# A nanobody against a siderophore-interacting protein domain

A tryptophan on a short helical stretch near the end of the target chain is the landmark of this site, which also takes in another helix and several strands. The target is a siderophore-interacting protein C-terminal domain-containing protein from Brachybacterium, possibly just one domain of it. None of these binders has been made or assayed; every structure and outcome is computed.

Target: MIARTPRHLLIGDEQDVSLLRMVLASFPEDAVGELLLELPNPECPPIPAPDGIALRPLPRAVGAPPGVRACMALGAWIDEWVLDEHASAKGHAIFVGMAGNPFVERWCEAMLGHHPQLHLHRPWRASAPQ

Starting nanobody: QVQLQESGGGLVQAGGSLRLSCAASGTIPKIYIMGWYRQAPGKERELVAGINKRGWTEYADSVKGRFTISRDNAKNTVYLQMNSLKPEDTAVYYCAVLEFYNAENPGFFTYWGQGTQVTVSS

Structure prediction before any mutation:
């Protein structure tokens, strides 16, 4: 196990699929981590990625707003991989899609308020339309 | 750290064309995506187009069919060909690099140029 290889989390929904494909196609073959994809249906679109990046589809529960399942999974991932190691913020990279989702934005702001050392990268657009 | 220089902005009549260039220099990330954002007065900065090192492209719906992003394989330079320009395309256009794999400083980071003004008159 190489301590210098960062563990990546990429999280998004069905609207992020094209962006995630472009990002993951640029990853080196030895990248490790997870892709968490919240989906309205159980069908998972193909997203090519290095073997070390595990795609984990997150089916949206019936009637659940978009982003709820994703934020629960993000929180669990942070608890497991980041908060057990105080110095590990430099060893982890977190990409949070779902630009324009106000629940996700408020959730990320709250998480950063509790753990200001986290770097939760929001993609190409810093925030949703107001 | 990477430095981005945009060029090619200006004033153009509706229906006209412009070509923007963005040259990356300095300490260029090993693994990155380049793209173009724009910001009109009173509006949020929005994605226009992106391209990765393999040549994969993505576009905002509002520009599909009119704008083409391309890259020079030898020069770390991207271009945005903007055809059939409309007054709604008036904005400051920013070049951006998204870095997402750096063993020395892990994380996802966006680097911005200073912007170039595009003005489309009716």
């Amino acid at each position: 196990m190489i301590a210098r290889t960062p563990r990546h989390l990429l999280i998004g929904d069905e609207q992020d699929v094209s962006l995630l494909r472009m990002v993951l196609a640029s990853f080196p073959e030895d990248a490790v981590g997870e892709l968490l994809l919240e989906l309205p249906n159980p069908e998972c679109p193909p997203i090519p990625a290095p073997d070390g990046i595990a795609l984990r589809p997150l089916p949206r529960a019936v009637g659940a707003p978009p982003g709820v399942r994703a934020c629960m999974a993000l929180g669990a991932w942070i608890d497991e991989w980041v908060l057990d190691e105080h110095a590990s913020a430099k060893g982890h990279a977190i990409f949070v899609g779902m630009a324009g989702n106000p629940f996700v934005e408020r959730w990320c702001e709250a998480m950063l308020g509790h753990h200001p050392q986290l770097h939760l990268h929001r993609p190409w657009r810093a925030s949703a339309p107001q | 750290q990477v430095q981005l220089q945009e060029s090619g902005g200006g004033l153009v009549q509706a229906g006209g064309s412009l070509r923007l260039s963005c040259a990356a220099s300095g300490t260029i990330p090993k693994i990155y995506i380049m793209g173009w954002y724009r910001q009109a007065p009173g509006k949020e900065r929005e994605l226009v187009a992106g391209i990765n090192k393999r040549g994969w492209t993505e576009y905002a719906d509002s520009v599909k069919g009119r704008f083409t992003i391309s890259r020079d394989n030898a020069k770390n330079t991207v271009y945005l060909q903007m055809n059939s320009l409309k007054p709604e395309d008036t904005a400051v256009y920013y070049c951006a690099v998204l870095e997402f794999y750096n063993a020395e400083n892990p994380g996802f980071f966006t680097y911005w140029g200073q912007g170039t003004q595009v003005t489309v008159s009716s």

Residues are numbered sequentially, without an antibody numbering scheme. The landmark, target W124, initially rests against binder I33, Y37 and L47. The binder's CDR2 loop lies along the target helix bearing M22 and S26, while CDR3 reaches the strands. All changes are in the binder, and each mutant is compared with the parent sequence, the best design so far.

## CDR3 and the target's strands

What happens with L98F/G107E, which adds a ring and a charge to CDR3?

Result: Predicted binding is reduced. In the parent, L98 rests against target H121 and G107 grazes target A93. The mutant cannot be placed reliably on the target, and either change could be responsible.

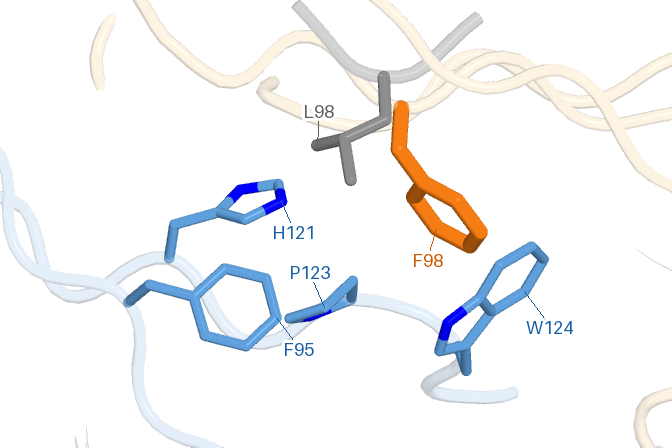
L98F near target F95, H121, P123 and W124, with the old side chain gray, the new one orange and target residues blue. Throughout, dashed lines are the polar contacts of just the one model drawn; the text goes by what most predictions agree on, which may be fewer bonds.

How does Y101W/F108I, replacing two CDR3 aromatics, compare?

Result: It ranks lower. Y101 originally touches target P6 and P28, while F108 nestles among target H8, L10, F27, A93, I94, F95 and H121. No dependable complex emerges. Isoleucine may underfill that largely hydrophobic pocket, but the tryptophan could also be at fault.

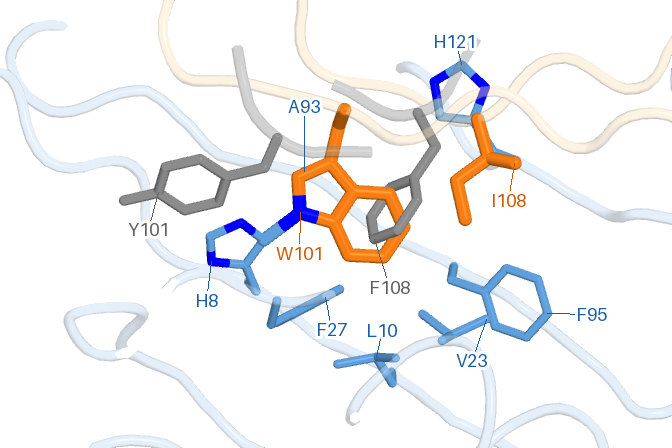
Y101W/F108I with target H8, L10, F27, F95 and H121.

What about G107W alone?

Result: Predicted affinity is lower. The glycine only brushes target A93, and with tryptophan the binding arrangement becomes uncertain. A broad, rigid ring may be hard to accommodate here.

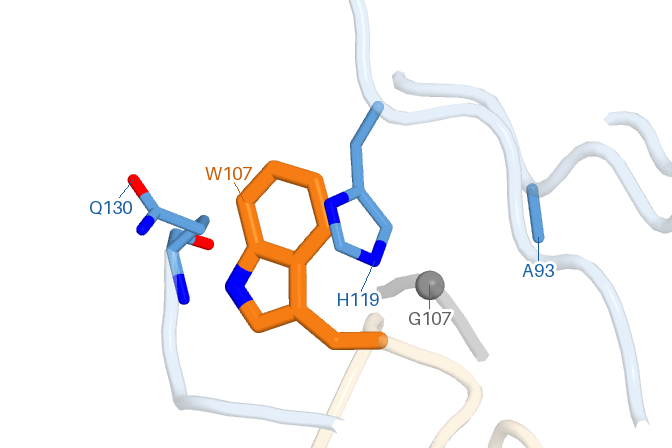
G107W beside target A93, H119 and Q130.

What does removing a CDR3 methyl group, A103G, do?

Result: Predicted binding is greatly improved. Neither residue holds a steady target contact. Elsewhere, binder E58 gains a hydrogen bond to target S18, and binder R45 and N105 reach target A126 and G91, while L98 leaves target H121 and Y101 leaves target P6. Glycine's backbone freedom plausibly lets the loop settle differently. A103G is carried forward.

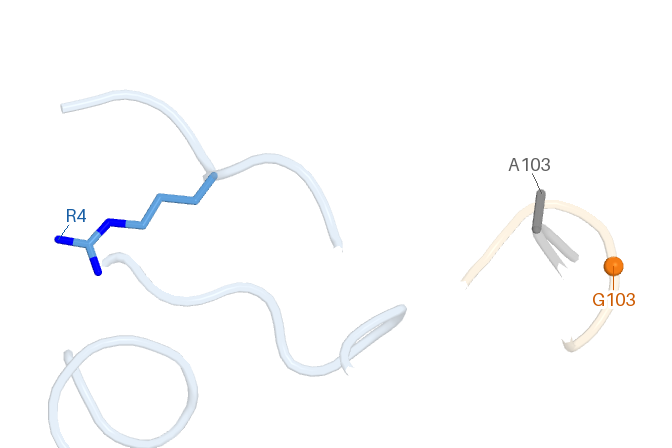
A103G with target R4.

## CDR1, CDR2 and the base of CDR3

How does K53N, removing a positive charge from CDR2, fare?

Result: Predicted binding is weaker. The lysine has no stable partner, and asparagine just skims target S26. Neighboring N52 loses its hydrogen bond to that serine and binder I31 leaves target P28, so the cost may be indirect.

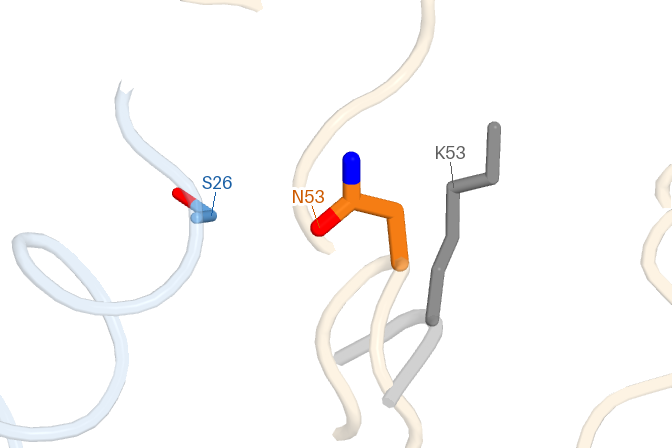
K53N next to target S26.

What follows from T110V, near the end of CDR3?

Result: The change is predicted to be severely damaging. T110 hydrogen-bonds to target H121, whereas the valine mutant has no reliable bound position. Valine has nearly threonine's shape but lacks its hydroxyl, which suggests that the polar group matters.

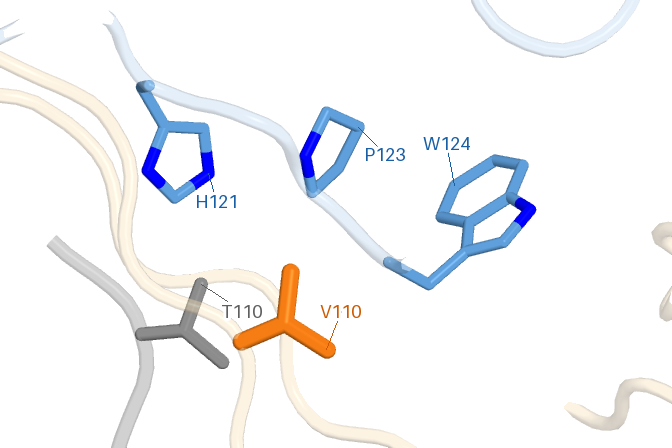
T110V with target H121, P123 and W124.

And if K53N is joined by a CDR1 change, as I33V/K53N?

Result: This mutant ranks lower. I33 covers target M22, V23 and S26; the shorter valine keeps only the first two. N53 again grazes S26, and N52 again loses its hydrogen bond there. Since K53N alone also ranks lower, valine need not be the cause.

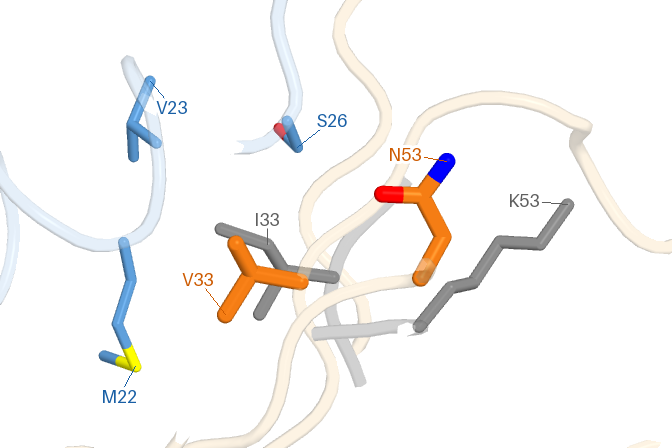
I33V/K53N against target M22, V23 and S26.

## The middle of CDR3 and its surroundings

What is the effect of adding a hydroxyl with F100Y?

Result: Predicted affinity is much lower. F100 lies against target V23, S26 and F27, and its backbone hydrogen-bonds to target H8. With tyrosine, no convincing complex forms. The hydroxyl may be crowded or lack a partner in this mostly nonpolar spot.

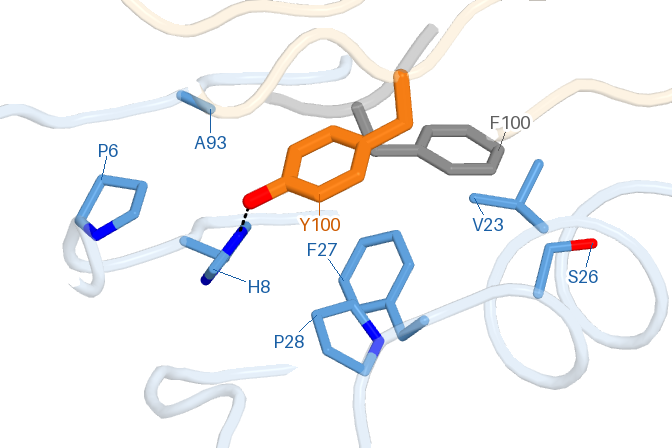
F100Y among target H8, V23, S26 and F27.

Suppose the ring moves two places along CDR3, with F100I/N102F?

Result: Predicted binding is stronger. I100 keeps only target F27, but F102, replacing an asparagine without steady contacts, spreads over target H8, F27, P28 and A31. Binder Y101 now supplies the backbone hydrogen bond to H8. The new ring plausibly buries more surface, although the two changes cannot be credited separately. Both enter the parent sequence.

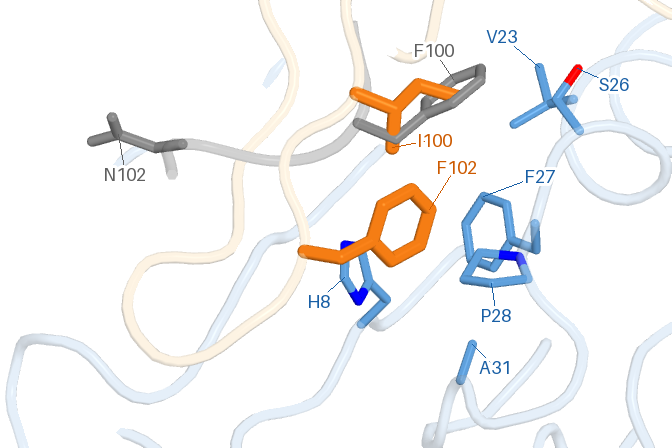
F100I/N102F with target H8, F27, P28 and A31.

What does I33V do by itself in this parent?

Result: Predicted binding is essentially unchanged. Valine retains target M22 while giving up V23 and S26, so those two contacts appear dispensable here. The parent keeps isoleucine.

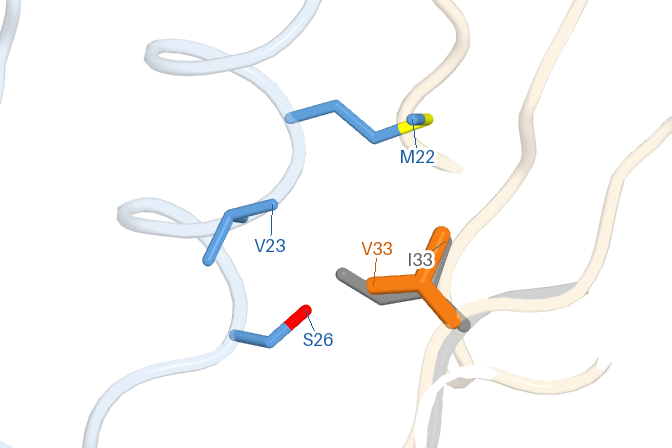
I33V facing target M22, V23 and S26.

Where does K53N/F109E, which shifts the charge of CDR2 and CDR3, rank?

Result: It ranks far higher. N53 brushes target S26, and E109, like the phenylalanine before it, hardly meets target H121. Binder R45 gains target W124 and L47 gains target S18, while N52 trades its hydrogen bond to S26 for simple packing. These shifts do not readily explain so large a gain. K53N ranks lower alone in an earlier parent, but F109E is never tried alone, so the credit belongs to the pair. Both are kept.

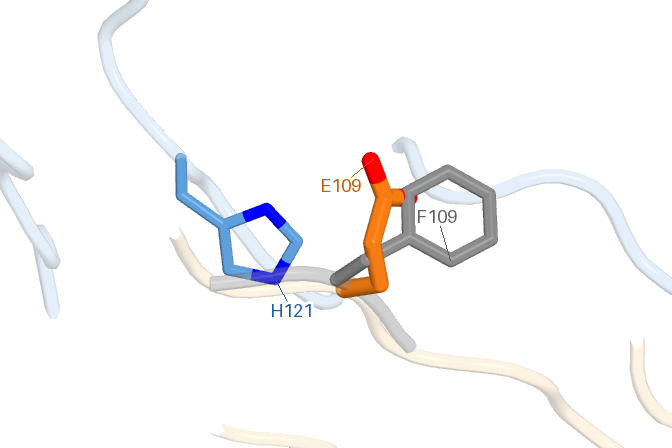
F109E beside target H121.

What happens when leucine replaces a CDR3 ring in F108L?

Result: Predicted binding is sharply reduced. Leucine preserves the backbone hydrogen bond to target H121 and touches target F95 and P123, but loses the packing against H8, L10, A93, I94 and H121. The pocket seems to need a broad, flat ring, consistent with the earlier mutant containing F108I.

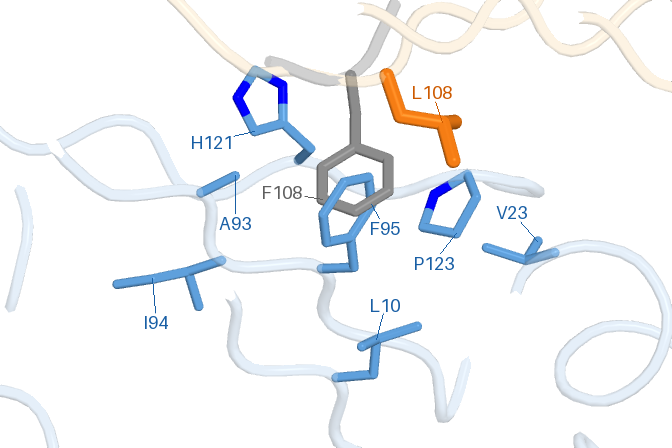
F108L among target L10, A93, I94, F95, H121 and P123.

And a swap between isomers, I100L?

Result: Predicted affinity is lower. In this parent, I100 touches target V23 and F27; leucine reaches only F27. Binder N52 also loses its hydrogen bond to the backbone of target M22. With size unchanged, the position of the branch probably matters.

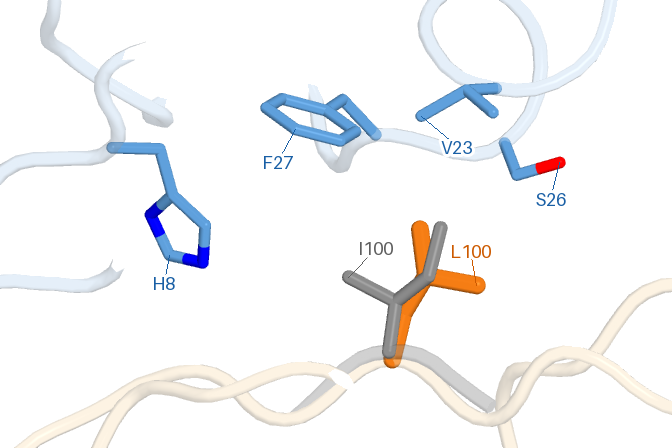
I100L near target V23 and F27.

## The helix face and the flanks of CDR3

How does W56V/G107R, shrinking a CDR2 residue and enlarging one in CDR3, compare?

Result: The pair is predicted to be tolerated. W56 lies on target M22 and A25, and valine keeps only A25. R107 merely skims target A93, perhaps because flexible arginine can bend away where tryptophan cannot. The parent stays as it is.

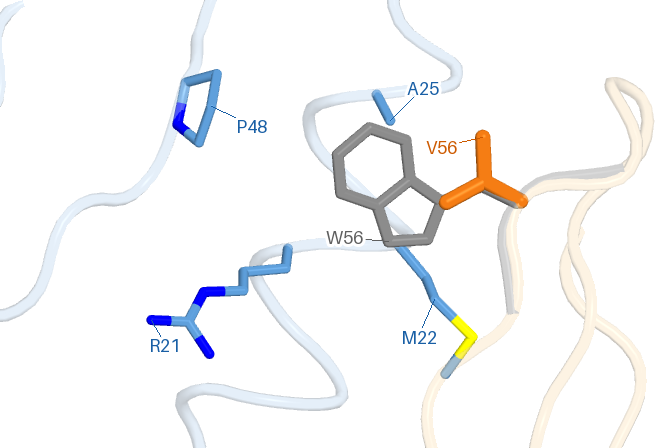
W56V with target R21, M22, A25 and P48.

What comes of enlarging two CDR3 residues with G103M/T110Y?

Result: Predicted binding is far weaker. M103 grazes target R7 where glycine grazed P6. Y110 keeps threonine's contact with target P123 and adds F95, but loses the hydrogen bond to H121; binder W112 also loses its bond to the P123 backbone. Either the lost bonds or the lost glycine flexibility could account for the drop.

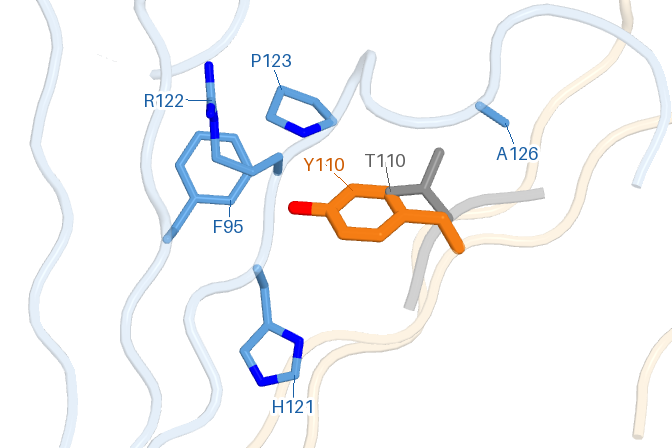
T110Y with target F95, H121 and P123.

What about I33M/N52H, in CDR1 and CDR2?

Result: The mutant ranks much lower. Methionine touches target M22 and V23 just as isoleucine does. Histidine stays against target S26 but lacks asparagine's hydrogen bond to the M22 backbone. That loss is a plausible cause, though methionine may contribute.

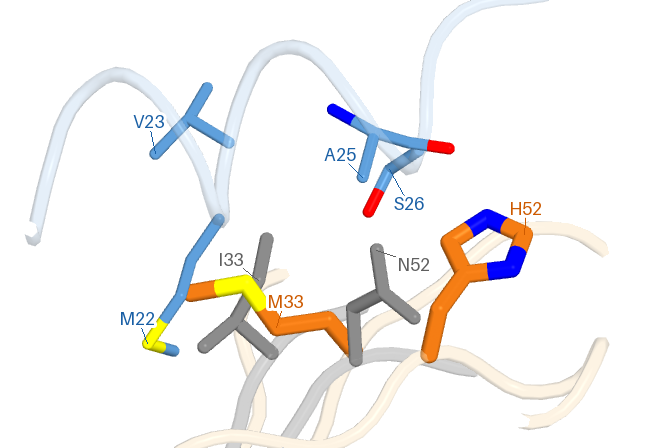
I33M/N52H along target M22, V23, A25 and S26.

How does E58Y, exchanging a CDR2 acid for a ring, fare?

Result: Predicted binding is reduced. Glutamate lies against target S18, R21 and M22; tyrosine exchanges R21 for L19, while binder L47 loses S18 and L19. The ring may displace L47, and it forfeits any attraction to the positive R21.

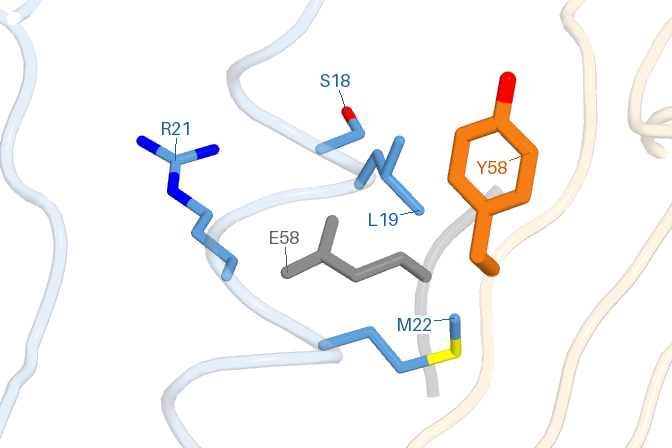
E58Y with target S18, L19, R21 and M22.

What does Y59S/G107R, in CDR2 and CDR3, do?

Result: Predicted binding is about the same. Y59 only grazes target S18, serine makes no lasting contact, and R107 again just brushes target A93. Both positions appear peripheral, and neither change is kept.

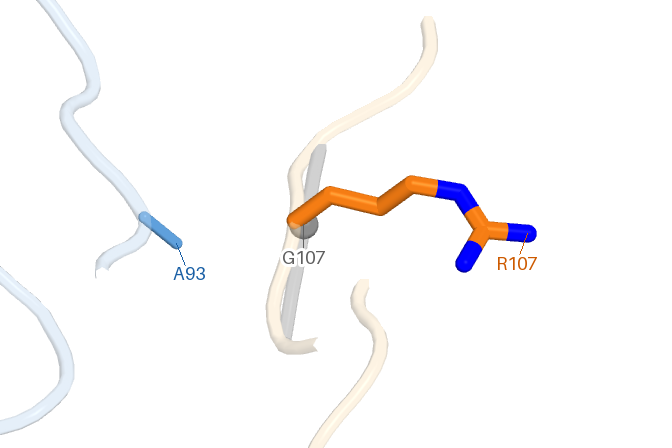
G107R next to target A93.

## The assembled interface

The best design carries K53N/F100I/N102F/A103G/F109E. It ranks far higher than the start, and its interface is modelled with confidence.

Final nanobody: QVQLQESGGGLVQAGGSLRLSCAASGTIPKIYIMGWYRQAPGKERELVAGINNRGWTEYADSVKGRFTISRDNAKNTVYLQMNSLKPEDTAVYYCAVLEIYFGENPGFETYWGQGTQVTVSS

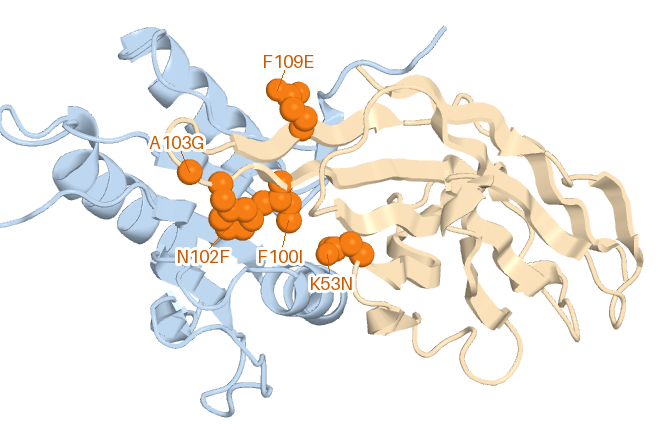
The final complex, with the target pale blue, the binder pale orange and side chains that differ from the start as orange spheres.

## What this target wants

The predictions favor phenylalanine at binder position 108, filling the pocket around target L10, F95 and H121, and threonine at 110, hydrogen-bonding to H121. Around target F27 they favor I100 together with F102, with glycine at 103 presumably freeing the loop.

Along the target helix, they favor N52 bonding to the M22 backbone and E58 beside R21. Binder R45 and W112 cover target W124. N53 with E109 is predicted to be advantageous as a pair, despite little direct contact.

Binder positions 33, 56 and 59 appear to accept smaller side chains, and 107 accepts arginine in the pairs tried. The predictions argue against aliphatic residues at 108, valine at 110, tyrosine or leucine at 100, tryptophan at 107 and tyrosine at 58.